# Side-chain requirements of a minibinder for a MarR-family regulator

The site on this MarR-family DNA-binding transcriptional regulator poses a problem of mixed chemistry: its helices expose leucine, valine and methionine alongside charged and polar side chains. A binder must cover the hydrophobic surface while accommodating the polar groups around it.

Target sequence: MPSKTFQQSVLDLMQAVGLLLRRARNEGGTSELSMTESVVMSRLANDGPATTAALARAEGMKPQSMGTTVNSLEEMGIVKRKPHATDGRQMLIELTPKGVQLRKQNREAKQMWLSQAIAELDADERDTLFRAADIIRKLAGK

The starting design is a 63-residue minibinder with two helices: SDDDDGDDASEFFAVLSSLFSVFKKYYREYLKENGDELSEEEKKKLKSEFREFARLFIVFFDQ

Co-folded model of the target and the binder:
Amino acid sequence: MPSKTFQQSVLDLMQAVGLLLRRARNEGGTSELSMTESVVMSRLANDGPATTAALARAEGMKPQSMGTTVNSLEEMGIVKRKPHATDGRQMLIELTPKGVQLRKQNREAKQMWLSQAIAELDADERDTLFRAADIIRKLAGK
Amino acid sequence: SDDDDGDDASEFFAVLSSLFSVFKKYYREYLKENGDELSEEEKKKLKSEFREFARLFIVFFDQ
């Protein structure tokens, strides 16, 4: 069985990575979006237009709670509603051109920040980081 | 050799994808090995915490 010291080391690593991911998200310009809003953008980008009910089901949320999230995204101009092609009583939610562009801009900003952050490491730190990368790839391939 | 910082960032993105796989596997094995020793409340809290951690990765790779 892993020791308590080993288990704490894994938790410390997960926490450190979480801090890095939260920082990268902030540098990508998503500070005004909730995590749920960001996830909804991802679903719409990857799966296409969806009803609020479908989004709620996919995220395990009540329709009223997802409705609030969609309204917030619509107020920001990130999503729009359009009539369902075969059932005009239902509204499909889809990304606007602003939403598509914001997603791209966020990814690019994050990549730029990360590139600069890595460049600011000293040579030993960069070497250690990329040697750790080799180990991680090896573990993932098992 | 070429010191392209853009390639370093792209490689680091790929490494984070691999690392997420490793963390998912560790989490699943931890629950399998230790689940009987955890209360239902402790299991629910752990699952909720890992779900939020995983959402950071999903958004990171997408946006």

All structures are computed, and so is every judgement that an edit strengthens, weakens or preserves binding; nothing is measured. Each trial modifies the parent, the best design so far. Edited residues belong to the binder, and their contacts to the target.

## 1. Positions 25, 57 and 62

The edits are lysine 25 to leucine, phenylalanine 57 to serine and aspartate 62 to threonine. Lys25 grazes Lys142, Phe57 rests on Val17 and Leu21, and Asp62 engages Ser42, Asn46, Arg103 and Arg107. This binder is predicted to bind much more weakly than the parent. Ser57 scarcely reaches Leu21, and Thr62 lacks the Arg103 salt bridge; either loss could be responsible.

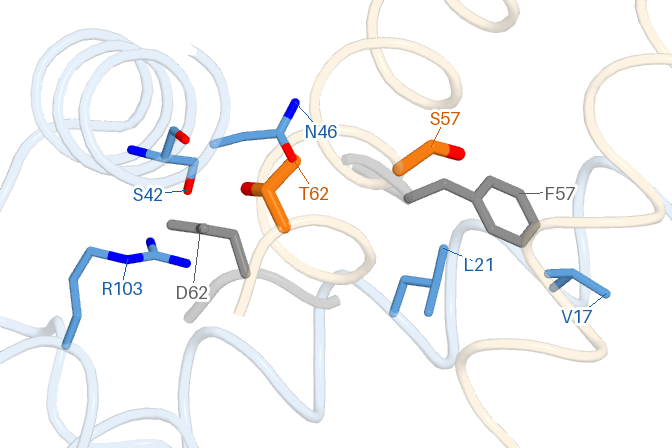
Aspartate 62 to threonine and phenylalanine 57 to serine, with old side chains gray, new ones orange, and target Val17, Leu21, Ser42, Asn46 and Arg103 blue. The close-ups each come from a single predicted structure, whose polar contacts are dashed; the text goes by what most predictions agree on, which may be fewer bonds.

## 2. Positions 11, 19 and 62

This trial changes glutamate 11 to tyrosine, leucine 19 to lysine and aspartate 62 to tyrosine. The acids pair with Arg137 and Arg103 respectively, while Leu19 contacts Val17 and Ile136. Binding is assessed computationally as far weaker. No reliable pose emerges, although placing lysine against hydrophobic residues is plausibly costly.

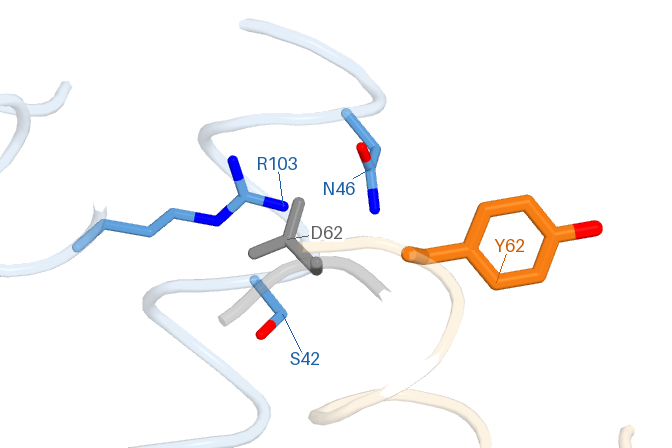
Aspartate 62 to tyrosine, with target Ser42, Asn46 and Arg103.

## 3. Positions 11, 50 and 60

The variant combines glutamate 11 to tryptophan, phenylalanine 50 to valine and phenylalanine 60 to methionine. Glu11 pairs with Arg137, Phe50 touches Met14, and Phe60 covers Leu21, Ala24 and Lys110. Predicted binding is much looser. Trp11 merely rests against Arg137, Val50 loses Met14 and Met60 loses Ala24, suggesting cumulative damage.

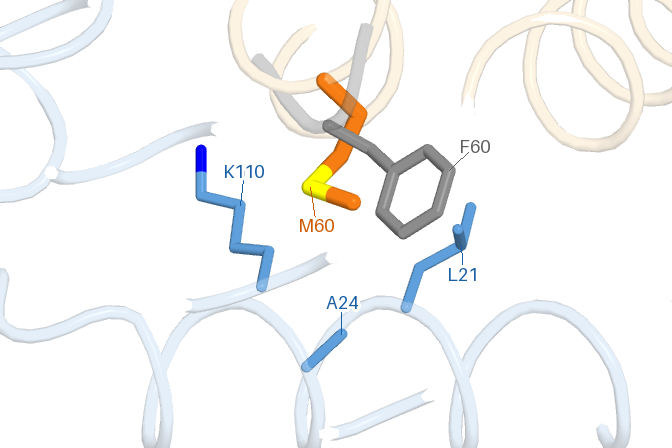
Phenylalanine 60 to methionine, with target Leu21, Ala24 and Lys110.

## 4. Position 26

The single edit is tyrosine 26 to phenylalanine, in the first helix, where Tyr26 touches only Val10. The computed result is an improvement, and the variant becomes the parent. Phe26 reaches Gln7, Val10, Leu11 and Met14. Without its hydroxyl, the ring probably settles more fully into this largely nonpolar patch.

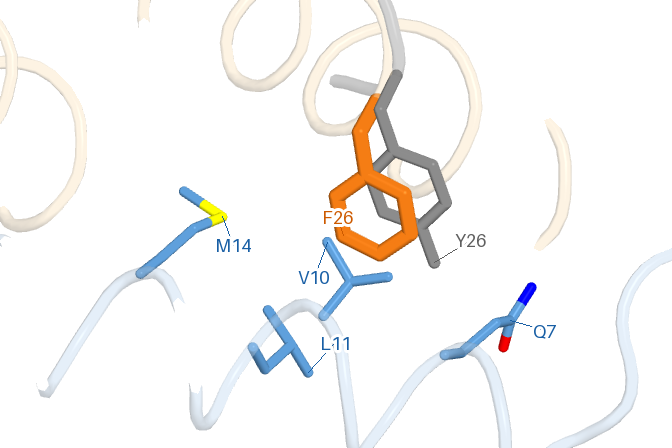
Tyrosine 26 to phenylalanine, with target Gln7, Val10, Leu11 and Met14.

## 5. Positions 12 and 13

The edits are phenylalanine 12 to glutamate and phenylalanine 13 to leucine. Phe12 sits among Leu20, Leu114, Ile118 and Leu129; Phe13 lies against Lys110 and Leu114. The variant's modelled binding underperforms the parent's. Neither replacement keeps a steady contact, and a carboxylate presumably suits the aliphatic pocket poorly.

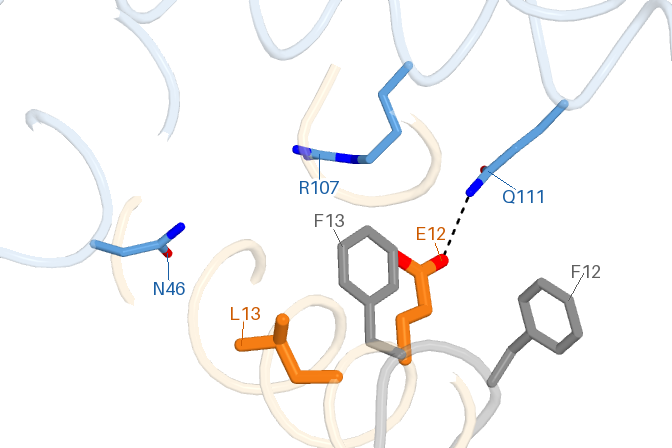
Phenylalanine 12 to glutamate and phenylalanine 13 to leucine, with the old binder overlaid on the new pose near target Asn46, Arg107 and Gln111.

## 6. Position 34

This trial changes asparagine 34 to tyrosine, where Asn34 only brushes Gln7. Judged against the parent, the predicted hold is far looser. Tyr34 packs against Gln7, while the binder's Phe12, Val22 and Phe23 each lose a contact. The ring may displace the helix, but the local contacts do not explain so large a decline.

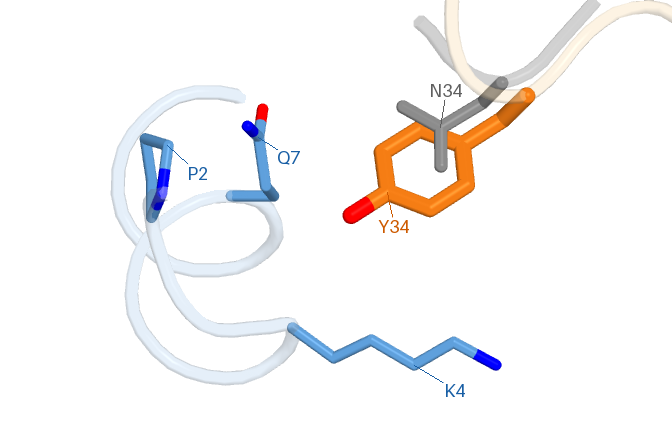
Asparagine 34 to tyrosine, with target Pro2, Lys4 and Gln7.

## 7. Positions 50, 55 and 60

The edits are phenylalanine 50 to leucine, arginine 55 to glutamate and phenylalanine 60 to glutamate. The rings contact Met14 and the Leu21 patch respectively; Arg55 touches Met35, Thr36 and Val39 and pairs with Glu59. This binder is expected to bind much more weakly. Glu60 gains a salt bridge to Lys110, but Leu50 loses Met14, and Glu55 approaches Glu59, probably causing repulsion.

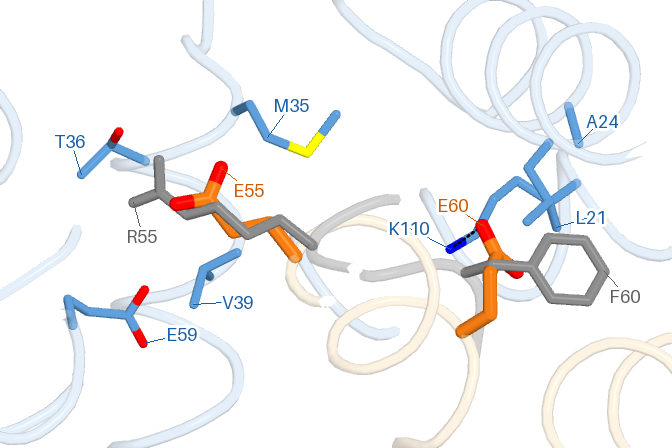
Phenylalanine 60 to glutamate and arginine 55 to glutamate, with target Leu21, Met35, Glu59 and Lys110.

## 8. Position 26

The edit is phenylalanine 26 to methionine, replacing the ring that spans Gln7, Val10, Leu11 and Met14. Binding is assessed as weaker in the model. Met26 touches only Val10, as tyrosine did. The patch appears to favor a side chain that is both broad and wholly nonpolar.

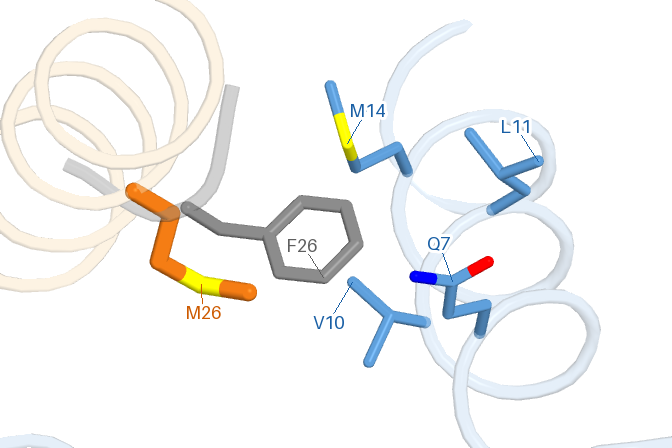
Phenylalanine 26 to methionine, with target Gln7, Val10, Leu11 and Met14.

## 9. Positions 12, 22 and 62

This trial combines phenylalanine 12 to tyrosine, valine 22 to methionine and aspartate 62 to tyrosine. Phe12 fills its aliphatic pocket, Val22 touches Leu139 and Ala140, and Asp62 pairs with Arg103. Predicted binding is much looser. Tyr12 loses all three leucines, Met22 loses Ala140, and Tyr62 forfeits the salt bridge. Each larger side chain may fit less well.

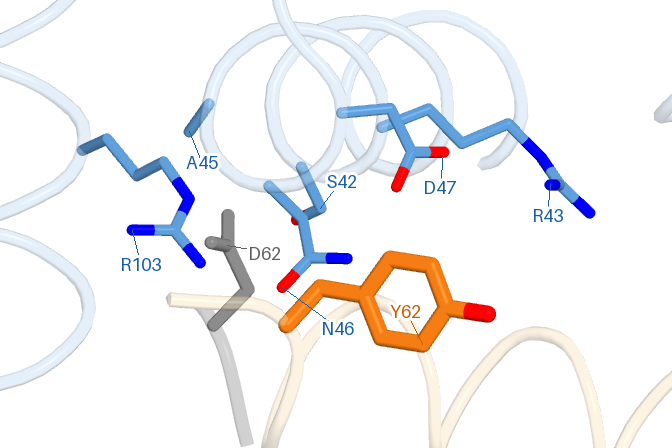
Aspartate 62 to tyrosine, with target Ser42, Arg43, Asn46 and Arg103.

## 10. Positions 15, 51 and 53

The edits are valine 15 to isoleucine, arginine 51 to leucine and phenylalanine 53 to alanine. Val15 touches Ala133 and Ile136, Arg51 has no stable partner, and Phe53 covers Met14, Val17 and Gly18. The computed result is a large setback. Without a dependable pose, crowding at 15 and a cavity at 53 remain conjectures.

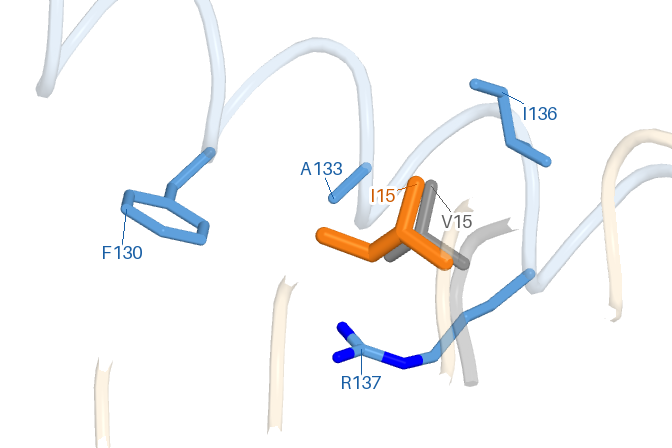
Valine 15 to isoleucine, with target Phe130, Ala133, Ile136 and Arg137.

## 11. Positions 11 and 18

The variant carries glutamate 11 to arginine and serine 18 to asparagine. Glu11 contacts Phe130 and pairs with Arg137; Ser18 skims Ile136, Arg137 and Ala140. Its modelled binding outperforms the parent's, and both edits are retained. Arg11 keeps Phe130 without the salt bridge, and Asn18 packs against Arg137. The longer residue at 18 may fill a gap, although neither edit is isolated.

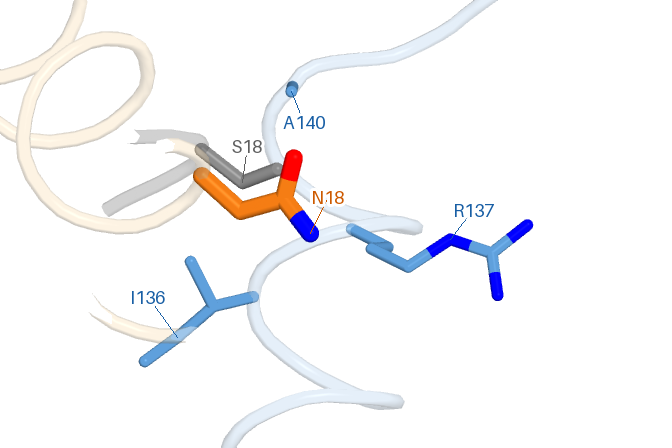
Serine 18 to asparagine, with target Ile136, Arg137 and Ala140.

## 12. Positions 9, 55 and 63

The edits are alanine 9 to valine, arginine 55 to glutamine and glutamine 63 to arginine. Ala9 touches Ser115, Arg55 pairs with Glu59, and the terminal Gln63 engages Ser38, Met41, Arg103, Arg107 and Lys110. The predicted hold is looser than the parent's. Val9 keeps Ser115 and Gln55 hydrogen-bonds to Glu59, but Arg63 retains only a backbone bond to Arg107, making it the likeliest cause.

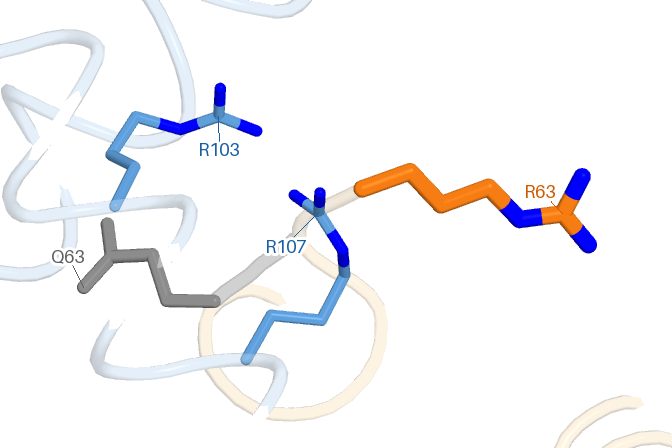
Glutamine 63 to arginine, with the old binder overlaid on the new pose near target Arg103 and Arg107.

## 13. Positions 11, 22 and 63

This trial changes arginine 11 to tryptophan, valine 22 to methionine and glutamine 63 to aspartate. Arg11 touches Phe130, Val22 meets Leu139 and Ala140, and Gln63 lies between Ser38 and Arg103. This binder is predicted to bind more weakly. Trp11 moves to Ala133, Met22 loses Ala140, and Asp63 makes only glancing contacts. Charge complementarity alone may not replace glutamine's fit.

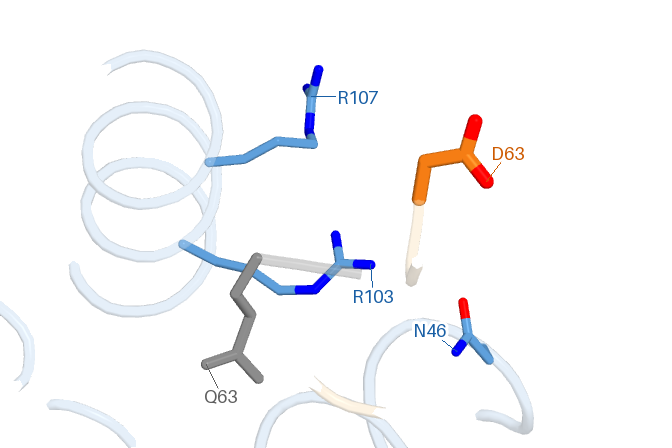
Glutamine 63 to aspartate, with the old binder overlaid on the new pose near target Asn46, Arg103 and Arg107.

## 14. Position 8

The edit is aspartate 8 to tryptophan, where Asp8 touches Ile118 and pairs with Arg126. Binding is assessed computationally as on par with the parent, which is kept. Trp8 lies against Ile118, Arg126 and Phe130, so added packing apparently offsets the lost salt bridge.

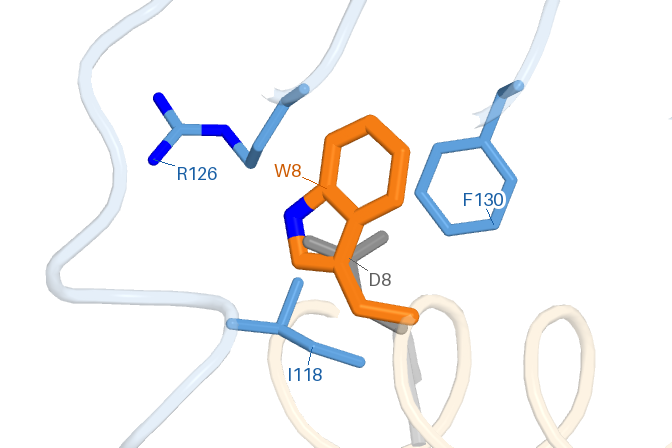
Aspartate 8 to tryptophan, with target Ile118, Arg126 and Phe130.

## 15. Positions 8 and 63

The variant joins aspartate 8 to tryptophan with glutamine 63 to arginine, replacing the partners of Arg126 and Ser38 respectively. Predicted binding is looser. Arg63 exchanges glutamine's network for a backbone bond to Asn46. Since Trp8 alone is neutral, Arg63 is implicated, perhaps repelled by the target's Arg103 and Arg107.

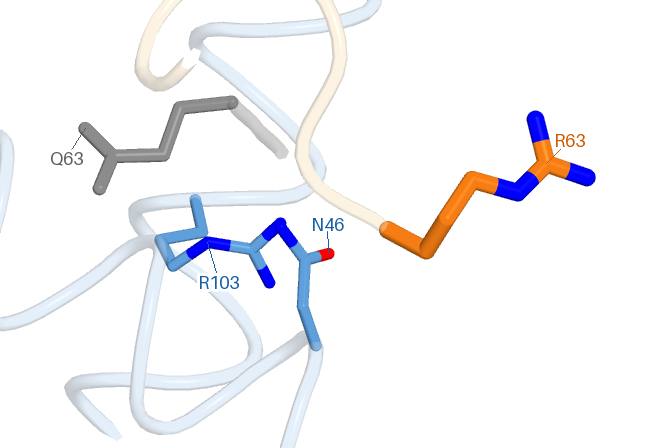
Glutamine 63 to arginine, with the old binder overlaid on the new pose near target Asn46 and Arg103.

## 16. Positions 33, 51 and 60

The edits are glutamate 33 to proline, arginine 51 to lysine and phenylalanine 60 to threonine. Glu33 touches Met1, Arg51 now bonds to the Glu59 backbone, and Phe60 covers Leu21, Ala24 and Lys110. The computed result is a large setback. Pro33 and Lys51 lose their partners, and Thr60 packs only against Leu21. Proline may also distort the first helix.

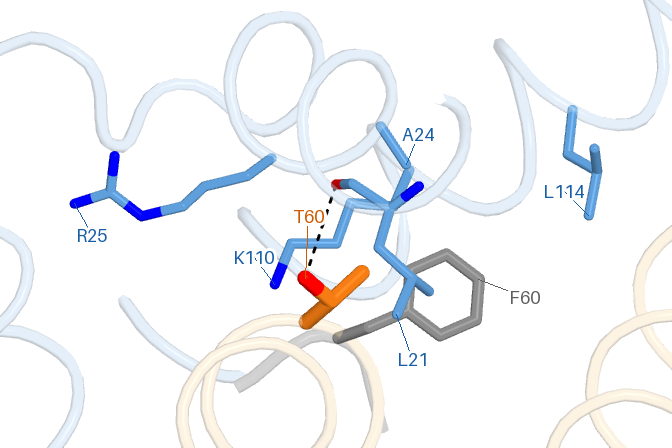
Phenylalanine 60 to threonine, with target Leu21, Ala24 and Lys110.

## 17. Position 53

The edit is phenylalanine 53 to leucine, where Phe53 rests on Met14 and Gly18. Modelled binding parallels that of the parent, which is kept. Leu53 retains Met14, and the binder's Leu56 takes up Gly18, suggesting that the ring is dispensable.

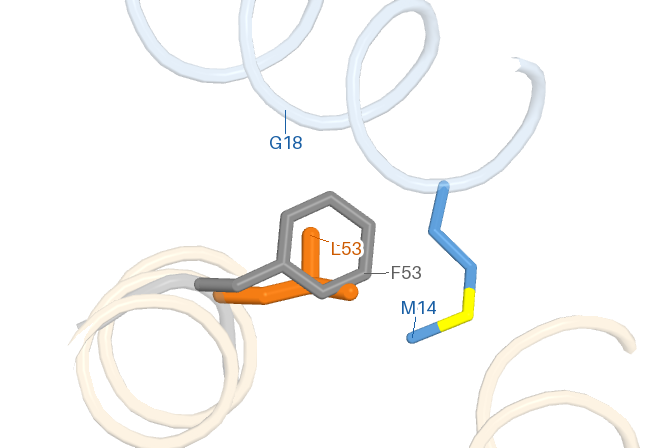
Phenylalanine 53 to leucine, with target Met14 and Gly18.

## 18. Positions 13, 53 and 55

This trial combines phenylalanine 13 to tyrosine, phenylalanine 53 to leucine and arginine 55 to glutamine. Phe13 contacts Lys110, Gln111 and Leu114, Phe53 covers Met14 and Gly18, and Arg55 pairs with Glu59. The predicted hold is firmer, and all three edits are retained. Tyr13 keeps the same partners, Leu53 keeps Met14, and Gln55 touches Met35 and Val39 without the salt bridge. Leu53 alone is neutral, pointing to the other edits or the combination, but the contacts do not explain the gain.

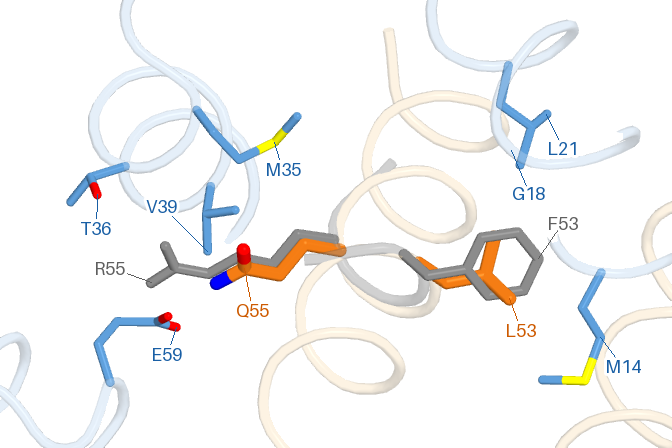
Arginine 55 to glutamine and phenylalanine 53 to leucine, with target Met14, Gly18, Met35, Val39 and Glu59.

## The resulting design and what the target favors

The best design is that of trial 18: SDDDDGDDASRFYAVLSNLFSVFKKFYREYLKENGDELSEEEKKKLKSEFRELAQLFIVFFDQ

It carries Arg11, Tyr13, Asn18, Phe26, Leu53 and Gln55, and is predicted to bind far better than the start, with a confidently modelled interface.

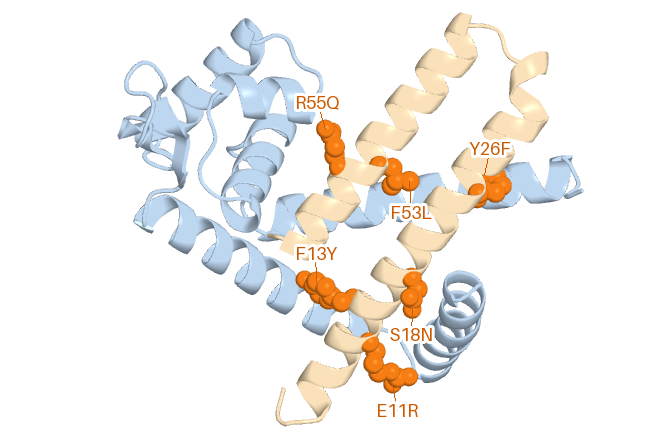
The final complex, with the target pale blue, the binder pale orange and side chains differing from the start as orange spheres.

On the binder's first helix, the predictions favor phenylalanine at 26, the best isolated preference, and at 12, in the target's aliphatic pocket. Tyrosine suits 13, while Val15, Leu19, Val22 and Phe23 continue the hydrophobic face, with Arg11 and Asn18 alongside. On the second helix, they favor Phe50, Phe57 and Phe60 over the target's Met14, Val17 and Leu21, with leucine sufficient at 53. The binder's terminus appears to need Asp62 and Gln63 for their polar network, whereas salt bridges at 8, 11 and 55 seem replaceable.

The predictions disfavor tyrosine at 34, methionine at 26 and arginine at 63. Less certainly, because such edits come in groups, they discourage charges on the hydrophobic face, an acid facing the target's Glu59, and smaller side chains at binder positions 50, 57 and 60.